Client: The target is a response regulator from Rhizobium sp. TH2, possibly just one domain of it: MTDNQPIALVVDDEPLIRMDTANMVAEEGFDVIEARTVEDAFKFLTDYPSLKLVVTDIETPGYMTGCQLAWEVANRWPHICVVVASGAARPVDGDLPPSAIFVAKPISQDVVHEAIEEYCHCDAR

The starting design is an 89-residue minibinder: QYNLEYYRALLEFLASFFGFPPSDLDGDEIYNAVGEFFTEYTEEDFDRLVDEYFEKELAKAESPEEEQKLETEKRAAKRVFKRMKKRFQ

How does it sit?

Consultant: All structures and outcomes here are computed predictions of the interface, not measurements. Binder helices 1 and 4 lie against the target helix carrying Leu16, Met19 and Asp20. From helix 1, Tyr6, Ala9 and Phe13 gather around target Met19. From helix 4, Ala76, Ala77 and Val80 cover the neighbouring surface, while Lys69, Arg79 and Arg83 form salt bridges with target Glu14, Asp20 and Glu27, respectively. Each candidate is compared with the parent sequence, meaning the best design so far.

Client: Take Tyr6→Ser, Leu10→Met, Ala77→Asn and Arg83→Trp. In order, the old residues touch target Met19, Asn23 and Glu34; Met19 faintly; Leu16; and Asn23, Glu27 and Gln109.

Consultant: The set is predicted to be strongly deleterious. No reliable pose emerges. Losing both an aromatic contact and a salt bridge may contribute.

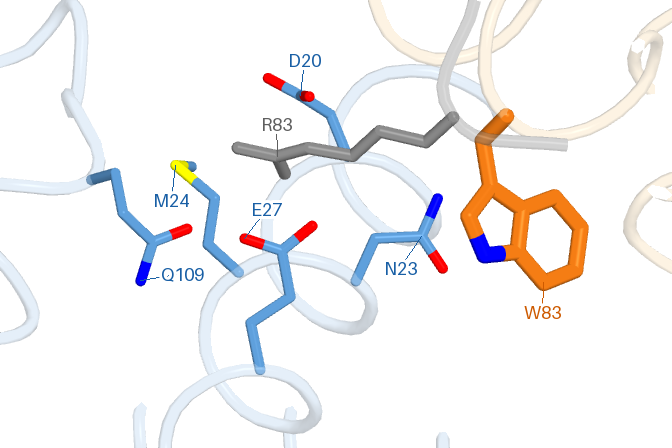
Arg83→Trp near target Asn23, Glu27 and Gln109, with the old side chain gray, the new orange and target residues blue. Throughout, dashed lines are the polar contacts of just the one model drawn; some don't hold up in repeat predictions, and the text doesn't count them.

Client: What about Phe17→Met, Glu65→Lys, Glu73→Thr and Ala76→Ser? The first two lack lasting contacts, Glu73 is near target Glu14, and Ala76 meets Leu16, Ile17 and Asp20.

Consultant: This candidate is predicted to be beneficial and becomes the parent sequence. Thr73 rests on target Glu14 and Leu16, and Ser76 hydrogen-bonds to Asp20. Relieving repulsion between glutamates and adding that bond could both help.

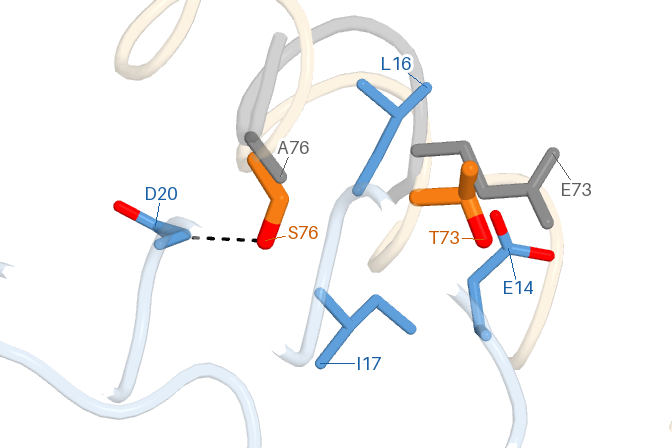
Ala76→Ser and Glu73→Thr beside target Glu14, Leu16, Ile17 and Asp20.

Client: And Leu10→Ile with Ser76→Gln? Leu10 grazes target Leu16, while Ser76 touches Ile17 and bonds to Asp20.

Consultant: The pair is predicted to be deleterious. Gln76 keeps those contacts and reaches target Pro106 and the Ile107 backbone, but the binder shifts, costing Thr72, Thr73 and Arg79 some packing. Glutamine may be too long here.

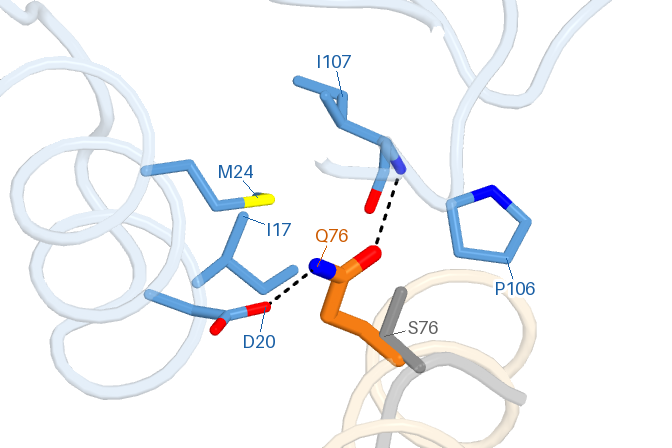
Ser76→Gln among target Ile17, Asp20, Pro106 and Ile107.

Client: Consider Lys65→Glu, Arg75→Gln, Arg79→Ser and Arg83→His. Lys65 has no regular partner, and Arg75 touches target Pro106. Arg79 engages Asp20, Met24 and Ile107, and Arg83 engages Asn23 and Glu27.

Consultant: They are predicted to be neutral, so the parent sequence stays. Both arginine salt bridges go, but Ser79 hydrogen-bonds to target Asp20, His83 keeps Asn23 and Gln75 keeps Pro106. Those bridges appear dispensable in this combination.

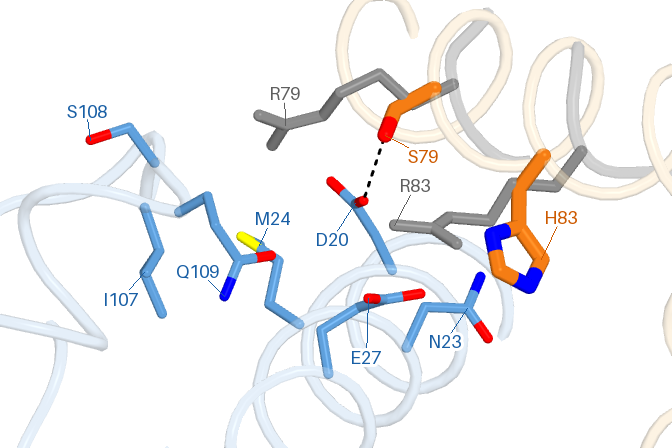
Arg79→Ser and Arg83→His facing target Asp20, Asn23 and Glu27.

Client: How about Ala9→Lys and Ala77→Ser, where the alanines touch target Pro15 and, lightly, Leu16?

Consultant: The predicted effect is strongly deleterious. Lys9 reaches target Met19 and pairs with Glu34, yet the binder moves, and Thr72 and Thr73 lose their hold on Ile17 and Leu16. The new bridge probably cannot repay that displacement.

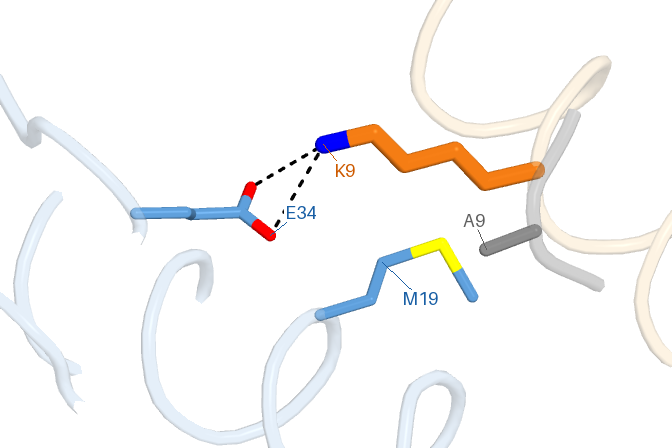
Ala9→Lys near target Met19 and Glu34.

Client: Suppose Gln1→Ile and Thr73→Gly. Gln1 hydrogen-bonds to target Asn23, and Thr73 lies against Glu14 and Leu16.

Consultant: That is predicted to be deleterious. Ile1 spreads over target Ala22, Asn23, Ala26 and Val32, but Gly73 only skims Leu16 and Ile17. Packing at the binder's tip may not replace a hydrogen bond and a central side chain.

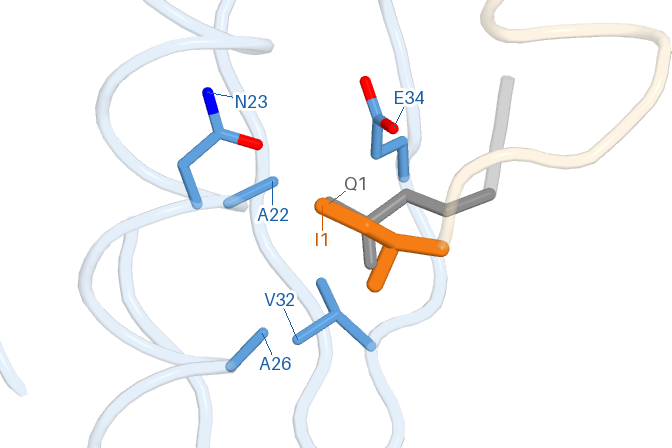
Gln1→Ile beside target Ala22, Asn23, Ala26 and Val32.

Client: What of Tyr2→Leu and Leu10→Ala? The originals just brush target Asn23 and Leu16, respectively.

Consultant: Together they are predicted to be deleterious. Neither replacement holds a contact, but so little is lost that the contacts hardly explain it.

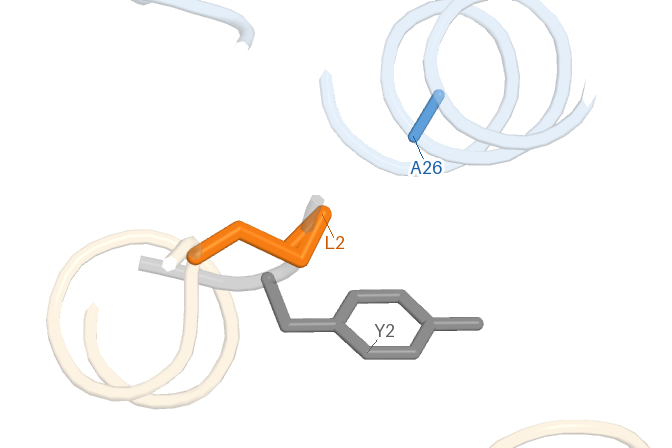
Tyr2→Leu near target Ala26.

Client: And Asn3→Pro with Ala77→Gly? Asn3 has no lasting contact, and Ala77 grazes target Leu16.

Consultant: These are predicted to be beneficial, and both are carried forward. Neither adds a contact. Elsewhere, binder Glu5 pairs with target Arg18, Ala9 meets Met19, and Lys69 trades Asp13 for Glu14, while Thr73 loses packing. A subtle reseating may be responsible.

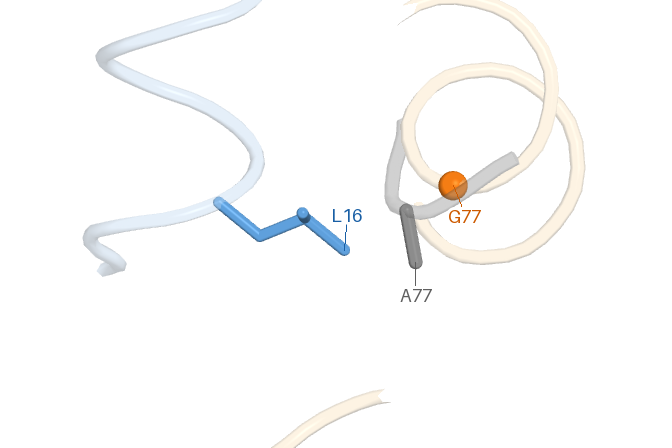
Ala77→Gly next to target Leu16.

Client: Take Glu5→Lys and Ser76→Pro. Glu5 pairs with target Arg18, and Ser76 nestles against Leu16, Ile17 and Asp20.

Consultant: The prediction is strongly deleterious, with no dependable pose. Lysine would face a like charge, and proline could disrupt helix 4 while removing the hydrogen bond to target Asp20.

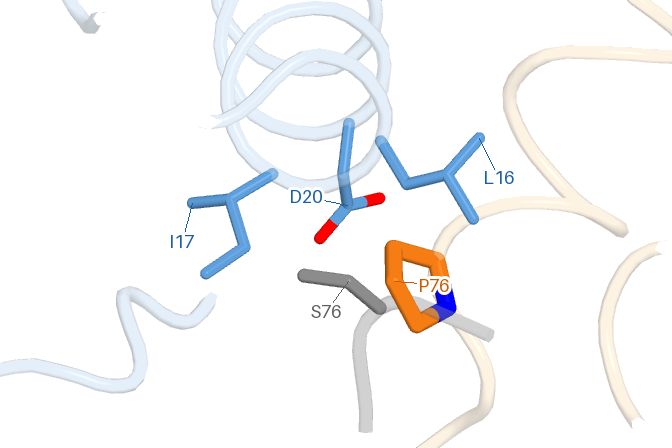
Ser76→Pro by target Leu16, Ile17 and Asp20.

Client: What about Phe13→Ile and Arg79→Thr? Phe13 covers target Leu16, and Arg79 engages Asp20, Met24 and the Ile107 backbone.

Consultant: This pair is predicted to be strongly deleterious. The binder repositions, with Ile13 still on target Leu16 but Thr79 touching only Pro106. Unlike the earlier serine, threonine makes no bond to Asp20, which may matter.

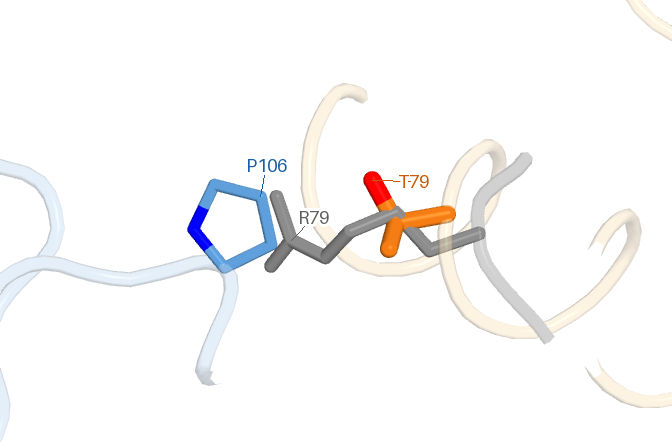
Arg79→Thr near target Pro106.

Client: Consider Arg75→Ile and Val80→Leu. Arg75 rests on target Pro106, and Val80 on Leu16 and Asp20.

Consultant: Both enter the parent sequence, since the candidate is predicted to be beneficial. Ile75 keeps target Pro106, and Leu80 keeps only Leu16. With no new partners, a better hydrophobic fit is plausible, and leucine also suits helices better than valine.

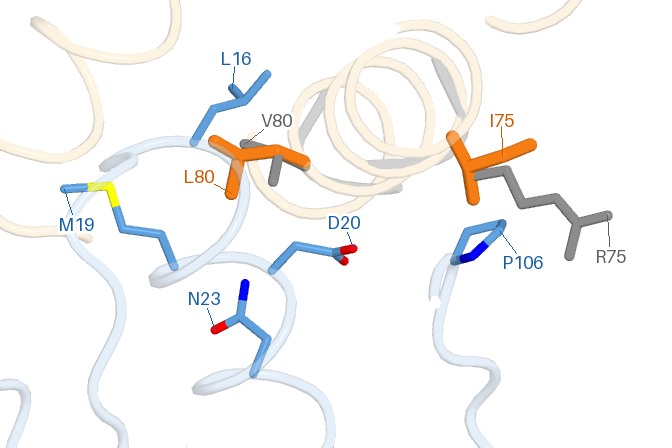
Val80→Leu and Arg75→Ile with target Leu16, Asp20 and Pro106.

Client: How do Tyr2→Phe, Glu5→Tyr, Phe13→Lys and Leu80→Ile fare? Tyr2 skims target Asn23, Glu5 now rests on Met19, and the other two cover Leu16.

Consultant: They are predicted to be strongly deleterious, and no convincing pose forms. Placing lysine's charge against hydrophobic target Leu16 is one possible cause.

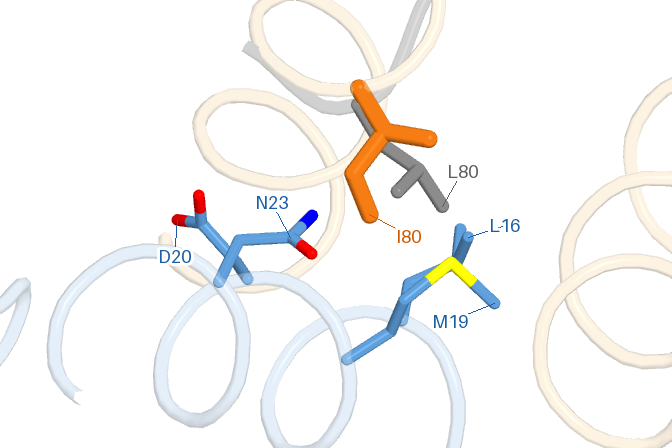
Leu80→Ile near target Leu16, Met19 and Asp20.

Client: And Tyr2→Leu, Glu5→Tyr, Tyr6→Met and Thr73→Leu? Tyr2 skims target Asn23, Glu5 and Tyr6 touch Met19, Tyr6 bonds to Glu34, and Thr73 grazes Leu16 and Ile17.

Consultant: A strongly deleterious result is predicted. Tyr5 takes over the bond to target Glu34, Met6 keeps Met19, and Leu73 meets Glu14, Leu16 and Ile17. Binder Ser76 loses Leu16, perhaps through crowding, but the contacts poorly explain so large a drop.

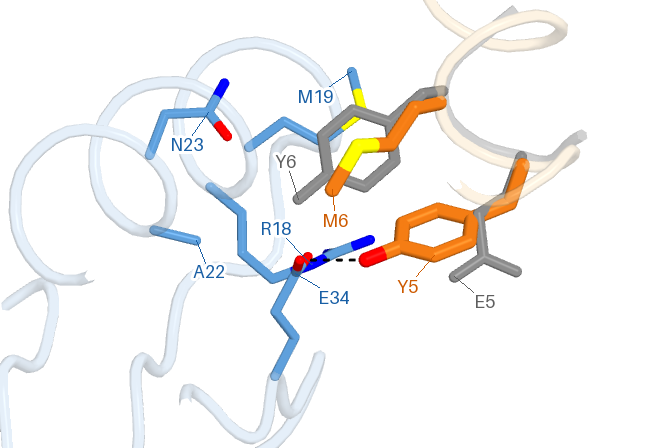
Tyr6→Met and Glu5→Tyr around target Met19 and Glu34.

Client: Suppose Glu5→Ser and Gln68→Ala, at positions touching target Met19 and Gly87, respectively.

Consultant: The pair is predicted to be neutral and is not kept. Ala68 still reaches target Gly87, and Ser5 brushes Met19. Neither long side chain seems essential.

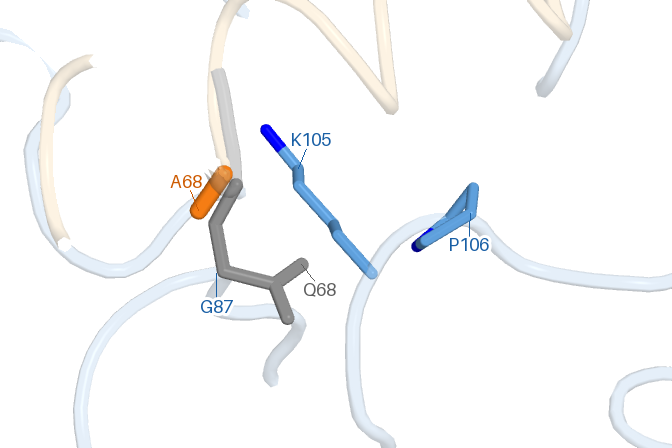
Gln68→Ala near target Gly87, Lys105 and Pro106.

Client: What of Ala9→Pro, Thr39→Glu, Glu67→Lys and Ser76→Ala? Ala9 touches target Met19, the middle two lack regular partners, and Ser76 bonds to Asp20.

Consultant: This set is predicted to be deleterious. Ala76 keeps its packing without the bond, and Pro9 adds target Pro15 and Leu16, while binder Tyr6 loses Glu34. The missing hydrogen bonds or a proline-strained helix could explain it.

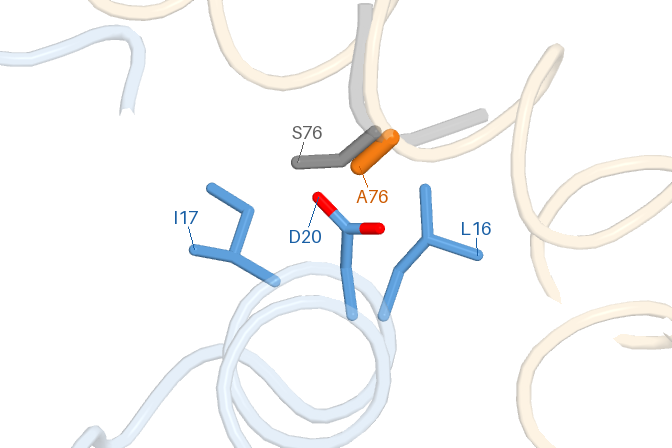
Ser76→Ala against target Leu16, Ile17 and Asp20.

Client: Take Lys65→Gly, Lys69→Val, Glu71→His and Ser76→Tyr. The lysines pair with target Glu59 and Glu14, Glu71 grazes Pro106, and Ser76 bonds to Asp20.

Consultant: The outcome is predicted to be strongly deleterious. The first three positions lose their contacts, and the binder shifts as Tyr76 reaches target Pro106 and Ile107. As with glutamine, bulk at 76 may displace the helix, here compounded by lost salt bridges.

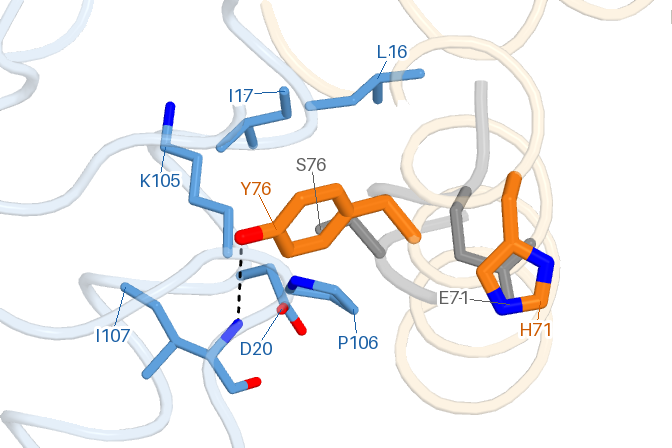
Ser76→Tyr and Glu71→His near target Ile17, Asp20, Pro106 and Ile107.

Client: How about Ile75→Tyr, Gly77→Tyr, Arg79→Lys and Leu80→Ile? Ile75 touches target Pro106, Gly77 grazes Leu16, Leu80 covers it, and Arg79 engages Asp20, Met24 and Ile107.

Consultant: These are predicted to be strongly deleterious. The pose changes, with Tyr77 reaching target Glu14, Leu16 and Ile17, and Ile80 adding Ile17 and Asp20. Lys79 loses Asp20 despite keeping its charge. The ring at 77 may force the helix out of place.

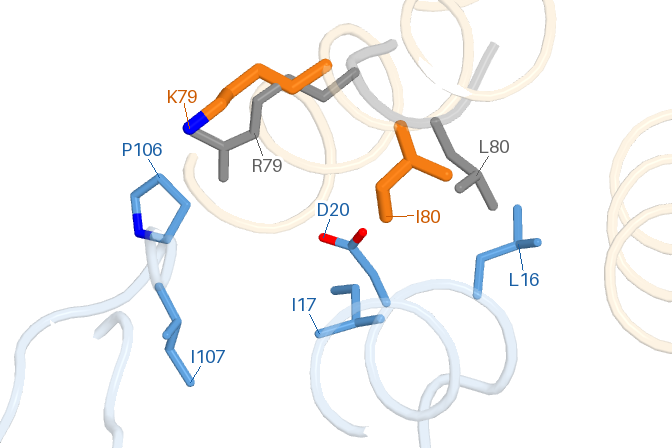
Arg79→Lys and Leu80→Ile near target Leu16, Asp20 and Pro106.

Client: And Tyr6→Asn, Lys69→Tyr, Gly77→Ile and Arg83→Tyr? In order, the originals touch target Met19 and Glu34; Glu14; Leu16 faintly; and Asn23 and Glu27.

Consultant: The candidate is predicted to be deleterious. Asn6 bonds to target Arg18 and Glu34, Tyr69 bonds to Glu14, and Ile77 meets Leu16. These gains seem not to offset losing the Glu14 and Glu27 salt bridges and packing from binder Ala9, Gln68 and Thr72.

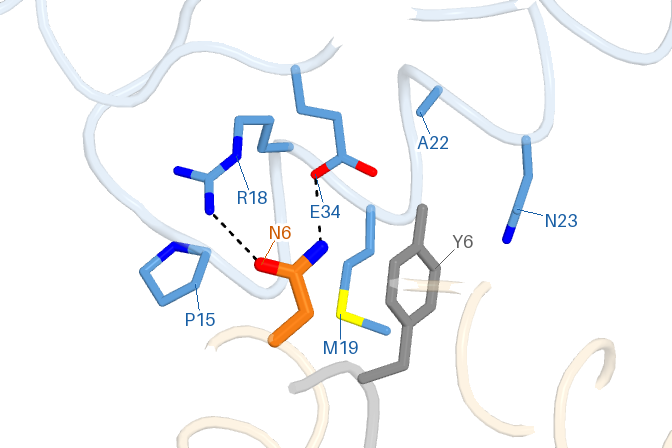
Tyr6→Asn among target Arg18, Met19 and Glu34.

Client: Consider Tyr6→Glu, Leu10→Phe, Phe13→Tyr and Glu71→Asp. Tyr6 holds target Met19 and Glu34, Leu10 has no lasting contact, Phe13 covers Leu16, and Glu71 grazes Pro106.

Consultant: They are predicted to be strongly deleterious. The binder shifts, and none of the four keeps a stable contact. Glu6 may be repelled by target Glu34, and Tyr13's hydroxyl may suit Leu16 poorly.

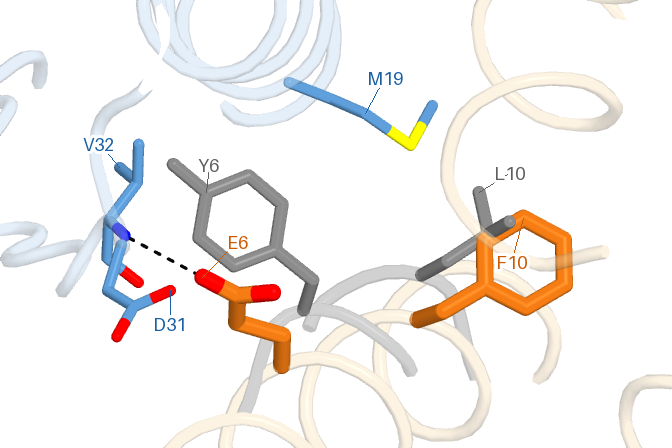
Tyr6→Glu and Leu10→Phe with target Met19, Asp31 and Val32.

Client: Which design comes out best?

Consultant: The one combining Asn3→Pro, Phe17→Met, Glu65→Lys, Glu73→Thr, Arg75→Ile, Ala76→Ser, Ala77→Gly and Val80→Leu. Its interface is confidently modelled and predicted to be far better than the starting one: QYPLEYYRALLEFLASMFGFPPSDLDGDEIYNAVGEFFTEYTEEDFDRLVDEYFEKELAKAESPKEEQKLETTKISGKRLFKRMKKRFQ

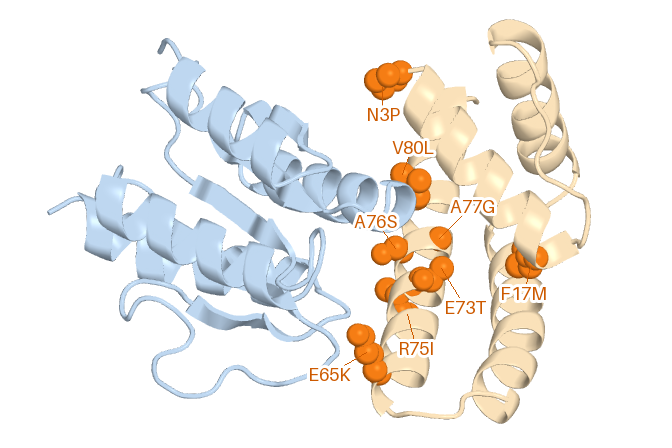
The final complex, with the target pale blue, the binder pale orange and mutated side chains as orange spheres.

Client: What does this target want from a binder?

Consultant: Mutations always come in groups here, so individual roles are inferred. The predictions favor hydrophobic cover for target Leu16, Met19 and Pro106, supplied by binder Phe13 and Leu80, Tyr6 and Ala9, and Thr72 and Ile75, respectively. Tyr6 also hydrogen-bonds to target Glu34. At the centre, they favor a small hydrogen-bond donor at 76 facing target Asp20, minimal bulk at 77, and a modest uncharged residue at 73.

Around that core, binder Lys65, Lys69, Arg79 and Arg83 complement target Glu59, Glu14, Asp20 and Glu27. A bond from 79 to Asp20 seems to matter more than the charge itself, and positions 5 and 68 tolerate small residues. The predictions disfavor proline within the contacting helices, like charges facing each other, and larger side chains at 9, 76 or 77, whose extra contacts tend to come at the expense of existing ones.